Interviewer: Which surface does this minibinder cover on its target, a probable pilin chaperone from Citrobacter freundii?

The target sequence is MNKVFFYLLLCVVSTAHSAINLGQTRVIYNENDKAAMFDVNNNTDKPYMVQTWLDKGNPDETPANLPMIITPPILKLDGHKSAVLRAIYQGNGLPHDVESVLWINVQEIPTIENEENTLQLAQRIRIKLFYRPAGLNMTLPEAVEKLQWQCHGNTLRAVNPTPLHISLTQLHINGQKR

The starting binder is MLIYRVRFRNPGGTEQFFYLFINIKKRSRLTDKKLRKLFRQVIREIREQDGDDDEEFEFEIEARQ

Structure prediction before any mutation:
């Protein structure tokens, strides 16, 4: 393989990099919502085919019979366009007394070329979807206040007794930011 | 066809995978080591362009079945 051919392959890979972007890092589905919506954006000049689906946290498994779907499951996203995707709960199968987490997957679909010596780059983005039942009687700030902290030597442990998922972005110890 | 995969876990709790699909019919002087190095370099450039600084890398080759 000559160097010119190799560099052409590399250039093709580089042009695929910045296509798909989601405008948010998580999606909240409140029980009383008919759907939870999120945007997908194409920030390039070129069209992309995109596949969407949910999983339960294992990125290598696509469970059958999830009680929630994402629509549309496949879309074409032209250059500089955006689309609204919807997660729809089918009404049964998730707990009523704790928050559930699912993962949204958005995958660029590679174009299969018949030409020899091709390289294609594709991105897959995964973000969390939180299904939040009505009547949990607790807000996220209230749940954070209920976190229990244990110190065992040099180890700090947080115990979450609440029905909500809590992600910490900053932790201050003795007034120091962590 | 060979497929390389890299996984990133971002500080905000999101994840990205990058897949490199390789359709090279001719056995070339490119070894698996060279292809992984090239892929790593391309992904580093993409992450830097996006302003990401997470350095967690995971390379996998999926065997075609």
């Amino acid at each position: 393989m000559n160097k010119v051919f190799f560099y052409l392959l590399l250039c093709v890979v580089s042009t695929a990099h910045s296509a798909i972007n989601l405008g948010q890092t998580r999606v909240i589905y409140n029980e009383n919502d008919k759907a939870a919506m999120f945007d997908v954006n194409n920030n390039t000049d070129k069209p992309y085919m995109v596949q969407t689906w949910l999983d339960k946290g294992n990125p290598d498994e696509t469970p059958a019979n999830l009680p929630m779907i994402i629509t549309p499951p496949i879309l074409k996203l032209d250059g500089h366009k955006s689309a609204v995707l919807r997660a729809i709960y089918q009404g049964n199968g998730l707990p009523h007394d704790v928050e559930s987490v699912l993962w949204i997957n958005v995958q660029e679909i590679p174009t299969i070329e018949n030409e020899e010596n091709t390289l294609q780059l594709a991105q897959r983005i995964r973000i969390k979807l939180f299904y939040r039942p009505a009547g949990l009687n607790m807000t996220l700030p209230e749940a954070v206040e209920k976190l229990q902290w244990q110190c065992h030597g040099n180890t700090l442990r947080a115990v979450n007794p609440t029905p909500l998922h809590i992600s910490l972005t900053q932790l201050h110890i003795n007034g120091q930011k962590r | 066809m060979l497929i390389y995969r890299v996984r990133f876990r971002n500080p905000g709790g999101t994840e990205q995978f990058f897949y490199l699909f390789i359709n090279i019919k001719k056995r070339s002087r490119l070894t698996d080591k060279k292809l992984r190095k090239l892929f790593r370099q391309v992904i580093r450039e993409i992450r830097e362009q996006d302003g990401d600084d997470d350095e967690e890398f995971e390379f996998e080759i999926e065997a075609r079945q």

Designer: The binder's second strand pairs with the target strand running from Leu119 to Ile127, while its second helix rests against the target's N-terminal helix. Every structure and outcome here is computed, with no assay behind it.

Interviewer: The first candidate changes the binder's glutamine 16 to tyrosine and phenylalanine 18 to glutamine. Is predicted binding unaffected?

Designer: No, it is predicted to rise, making this the current lead. Tyr16 trades a hydrogen bond to target Gln123 for packing against Gln123 and Ile125, while Gln18 keeps Gln123 but loses Leu121. The ring may suit greasy Ile125, though neither mutation is tested alone.

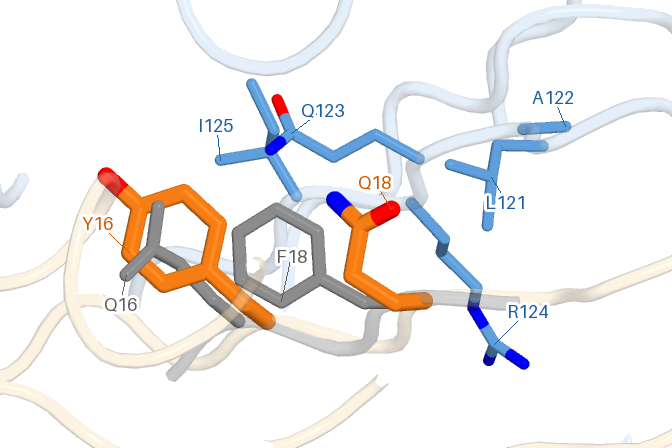
Tyr16 and Gln18 near target Gln123 and Ile125, with old side chains gray, new ones orange and target residues blue. Only one of the repeated predictions is pictured each time, with dashes for its possible hydrogen bonds; the text follows the consensus of the predictions, so the two can differ.

Interviewer: Should I worry about glutamate 15 to lysine with isoleucine 46 to valine?

Designer: Yes, predicted binding worsens sharply, with no reliable placement. Glu15 forms a salt bridge with target Arg126, which lysine would probably repel. Valine also shortens a side chain touching target His17.

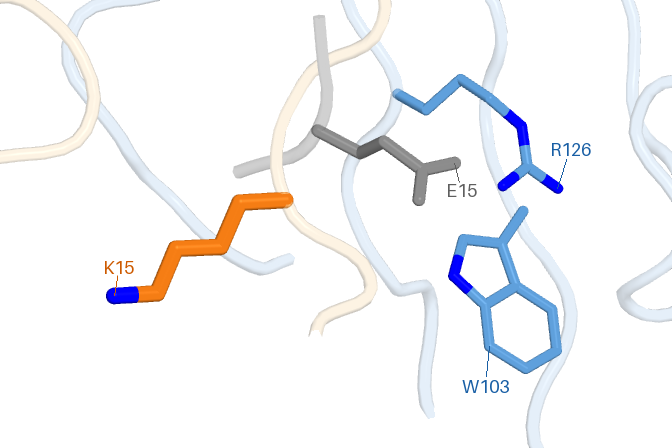
Glutamate 15 to lysine, near target Trp103 and Arg126.

Interviewer: Does glutamine 18 to glutamate with tyrosine 19 to asparagine help or hurt?

Designer: It hurts badly in the prediction, leaving the arrangement uncertain. Tyr19 packs against and hydrogen-bonds to target Arg124, which asparagine may be too short to do. Glutamate also puts a charge beside target Gln123.

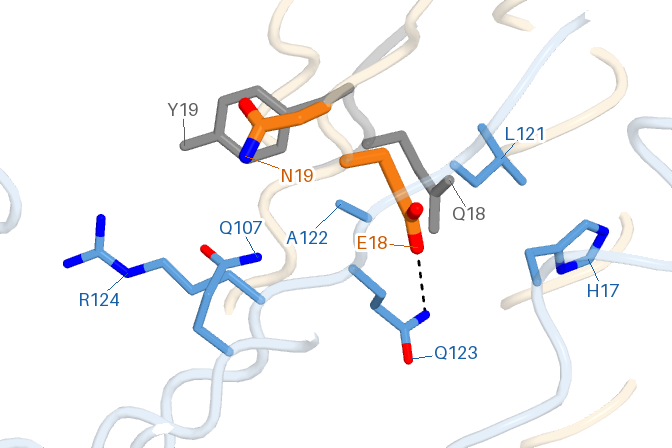
Glu18 and Asn19, near target Gln123 and Arg124.

Interviewer: Would threonine 14 to isoleucine and phenylalanine 17 to glutamine leave things unchanged?

Designer: No, modelled binding plunges and no trustworthy complex emerges. Thr14 touches target Ile127, and Phe17 lies against target Pro59, Arg124 and Arg126. Losing that broad ring is a plausible cause.

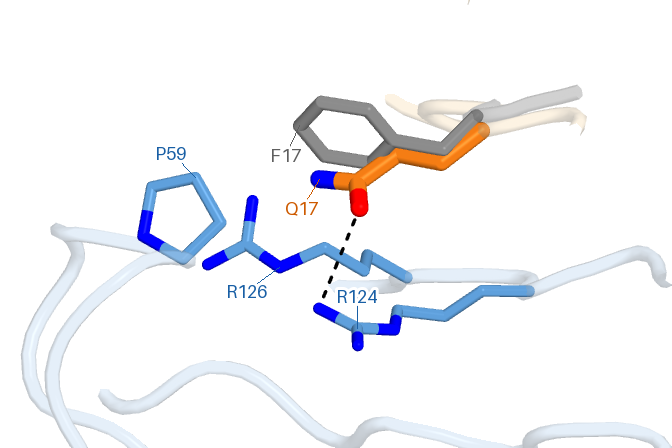
Phenylalanine 17 to glutamine, near target Pro59, Arg124 and Arg126.

Interviewer: Could isoleucine 22 to valine with asparagine 23 to threonine wreck binding?

Designer: Yes, the prediction is far worse, without a dependable fit. Ile22 contacts target Leu119, and Asn23 hydrogen-bonds to the target backbone at Glu115, Asn117 and Thr118. The replacements may disturb this end of the pairing.

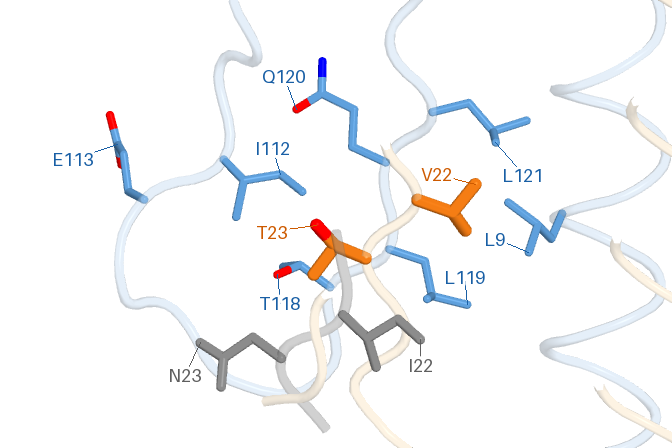
Val22 and Thr23, overlaid on the earlier pose near target Thr118 and Leu119.

Interviewer: How does glutamine 18 to tyrosine with glutamate 45 to arginine fare?

Designer: It is expected to weaken binding. Tyr18 adds contact with target Leu121, but Arg45 loses glutamate's hydrogen bond and packing with target His17. Binder Tyr16 also slips off target Gln123, so the cost could come from either change.

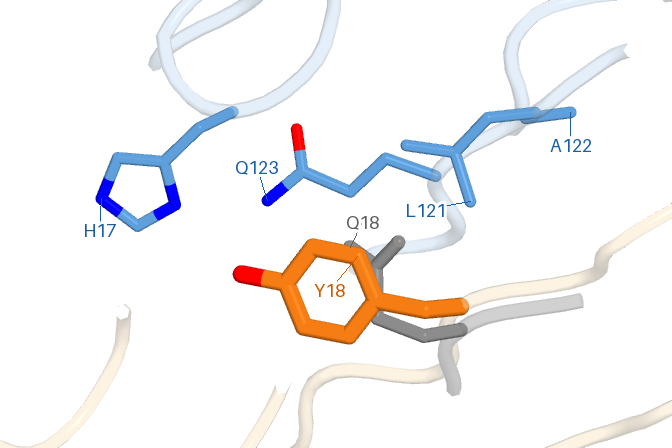
Glutamine 18 to tyrosine, near target Leu121 and Gln123.

Interviewer: Are arginine 5 to alanine and glutamine 49 to histidine neutral together?

Designer: No, computed binding drops steeply, and the binder's position becomes unclear. Alanine cannot make Arg5's salt bridge to target Asp60, and histidine may fit poorly where Gln49 meets target Ser18.

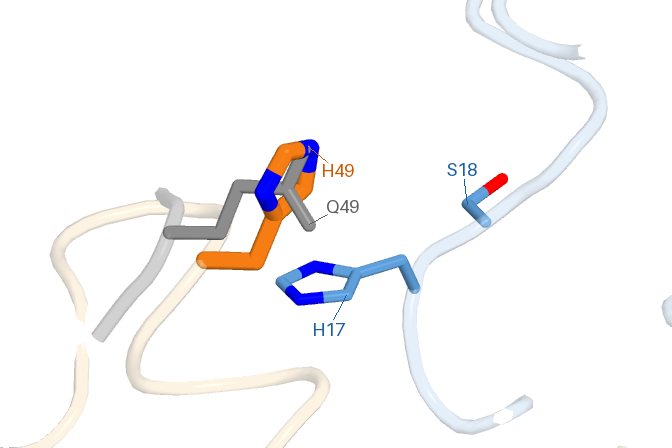
Glutamine 49 to histidine, near target His17 and Ser18.

Interviewer: Is lysine 26 to glutamine with glutamine 41 to arginine cause for concern?

Designer: No, it should enhance predicted binding, and it becomes the current lead. Lys26 has no steady partner, whereas Gln26 hydrogen-bonds to target Glu116's backbone. Gln41 only grazes target Leu10, while Arg41 leans on Val13, perhaps through its long aliphatic stem.

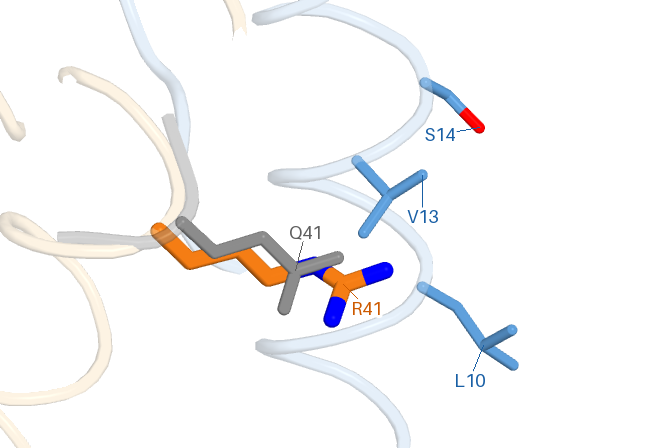
Glutamine 41 to arginine, near target Leu10, Val13 and Ser14.

Interviewer: Does glutamate 15 to threonine with leucine 38 to asparagine improve or spoil things?

Designer: It spoils predicted binding severely, yielding no convincing pose. Threonine cannot keep the salt bridge to target Arg126. Leu38 only brushes target Leu9, but polar asparagine may suit that greasy neighborhood poorly.

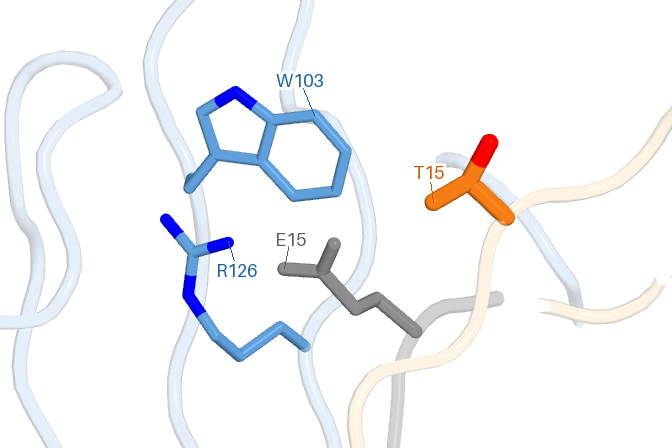
Glutamate 15 to threonine, overlaid on the earlier pose near target Trp103 and Arg126.

Interviewer: Do isoleucine 22 to leucine and glutamine 26 to valine make no difference?

Designer: They make a large one, and predicted binding falls. Leu22 still touches target Leu119, but Val26 loses the hydrogen bond to target Glu116. That loss or leucine's different shape could be responsible.

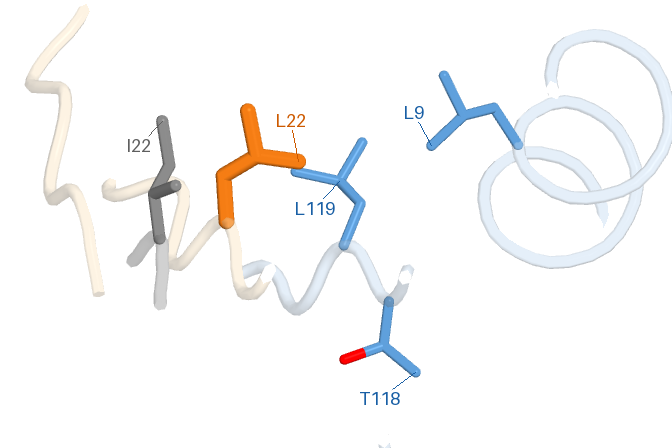
Isoleucine 22 to leucine, near target Leu9, Thr118 and Leu119.

Interviewer: Should glutamate 15 to tyrosine with isoleucine 22 to phenylalanine worry me?

Designer: Yes, modelled binding is much worse, with no settled arrangement. The charge pairing with target Arg126 goes again, and phenylalanine may crowd target Leu119.

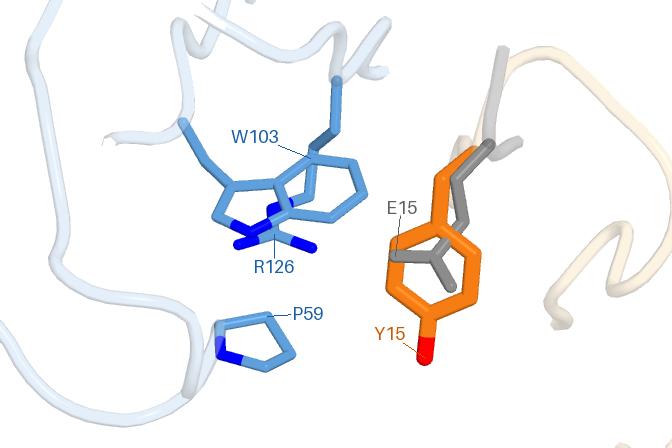
Glutamate 15 to tyrosine, near target Pro59, Trp103 and Arg126.

Interviewer: Which way do leucine 30 to tyrosine and lysine 34 to aspartate move things?

Designer: They improve predicted binding, so both join the current lead. Leu30 touches only target Phe5, while Tyr30 also reaches Leu9 and Leu119, spanning the target's helix and strand. Lys34 skims target Asn2, whereas Asp34 sits against Met1 and Phe6. The wider coverage probably helps.

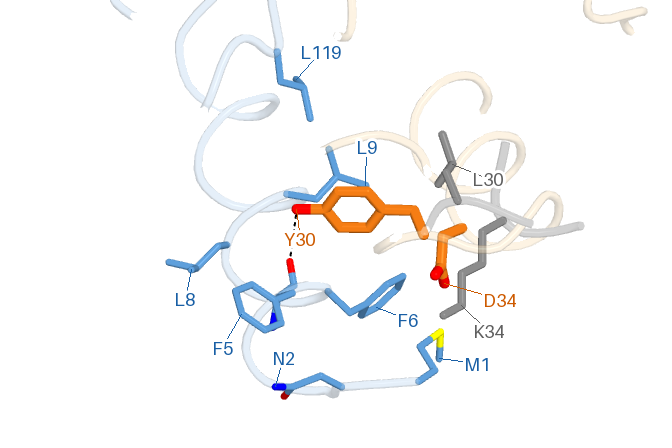
Tyr30 and Asp34, near target Met1, Phe5, Phe6, Leu9 and Leu119.

Interviewer: Would tyrosine 19 to phenylalanine with valine 42 to isoleucine go unnoticed?

Designer: No, computed binding drops heavily. Phe19 keeps its packing and backbone pairing but loses the hydrogen bond to target Arg124, suggesting the hydroxyl matters. However, position 42 also shifts from target His17 to Leu121.

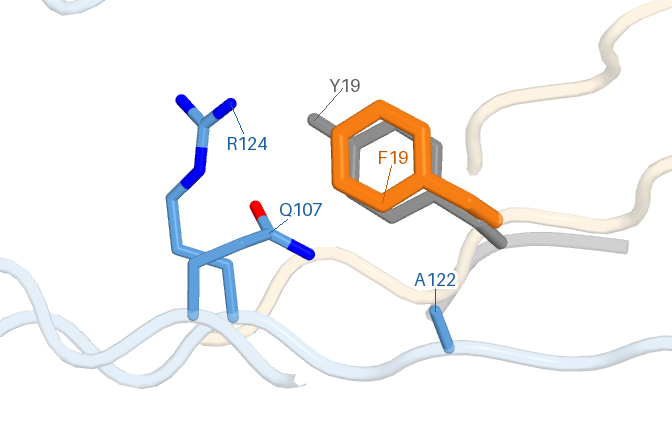
Tyrosine 19 to phenylalanine, near target Gln107, Ala122 and Arg124.

Interviewer: Is phenylalanine 21 to proline with aspartate 34 to glutamate a risk?

Designer: Yes, predicted binding suffers greatly, and the placement is unreliable. Phe21 covers target Pro110 and pairs with Gln120's backbone. Proline lacks both the aromatic ring and an amide hydrogen, so it probably interrupts the pairing. Longer Glu34 might also fit poorly against target Met1 and Phe6.

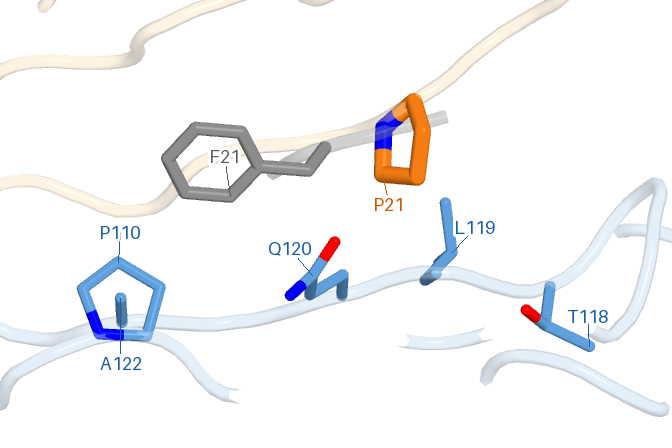
Phenylalanine 21 to proline, near target Pro110 and Gln120.

Interviewer: Is arginine 5 to lysine with arginine 29 to isoleucine a gain or a loss?

Designer: A large predicted loss. Lys5 keeps the charge yet hardly reaches target Asp60, while Ile29 preserves contact with target Phe5. Arginine's reach at position 5 may matter, although binder Tyr19 also stops packing against target Arg124.

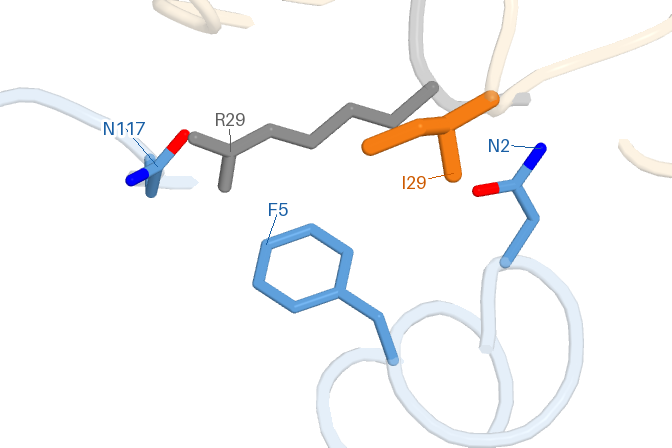
Arginine 29 to isoleucine, near target Asn2, Phe5 and Asn117.

Interviewer: Does isoleucine 22 to valine with asparagine 23 to histidine leave things as they are?

Designer: No, expected binding falls a long way, with no credible pose. Histidine may not reproduce Asn23's hydrogen bonds to the backbone of target Glu115 and Glu116. Valine, which offers target Leu119 less surface, is equally suspect.

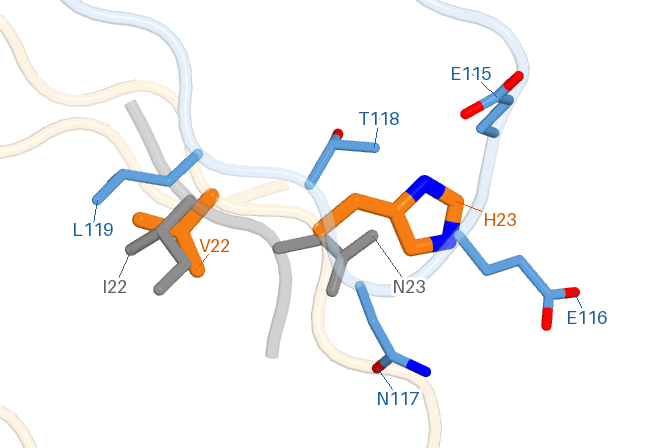
Val22 and His23, near target Glu115 through Leu119.

Interviewer: Should I be uneasy about arginine 5 to histidine with glutamate 45 to phenylalanine?

Designer: Yes, the prediction is far poorer and the complex unresolved. His5 is probably too short and too weakly charged for target Asp60, and Phe45 cannot keep glutamate's hydrogen bond to target His17.

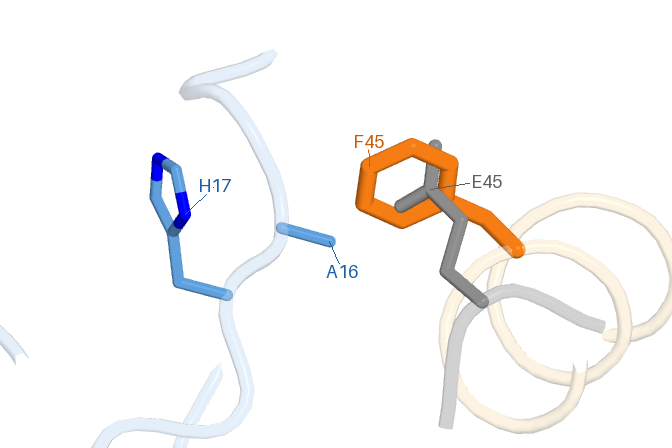
Glutamate 45 to phenylalanine, near target Ala16 and His17.

Interviewer: Which design comes out best overall?

Designer: The one carrying Tyr16, Gln18, Gln26, Tyr30, Asp34 and Arg41. It is predicted to bind far better than the start, with a confidently modelled interface, though Gln26 and Arg41 show no steady target contact in that final model.

Its sequence is MLIYRVRFRNPGGTEYFQYLFINIKQRSRYTDKDLRKLFRRVIREIREQDGDDDEEFEFEIEARQ

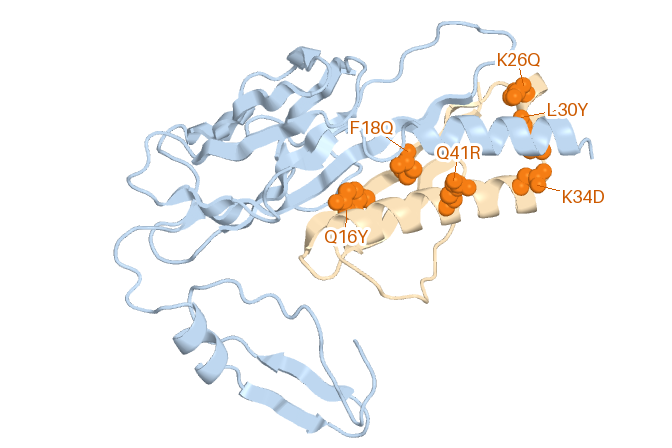
The final complex, with the target pale blue, the binder pale orange and the changed side chains as orange spheres.

Interviewer: So what does this target want from a binder?

Designer: Mutations come in pairs, so individual preferences are inferences. The predictions favor an unbroken binder strand, with acidic Glu15 facing target Arg126, aromatic Tyr16 against Ile125, and the rings of Phe17 and Phe21 against Pro59 and Pro110. Binder Tyr19 offers target Arg124 a hydroxyl, Ile22 fits target Leu119, and Asn23 hydrogen-bonds to the neighboring loop.

Around that strand, they favor binder Arg5 reaching target Asp60, Glu45 hydrogen-bonding to target His17, and Tyr30 with Asp34 covering the target's N-terminus. They disfavor removing the salt bridges, putting proline in the strand, or reshaping positions 19, 22 and 23, even conservatively.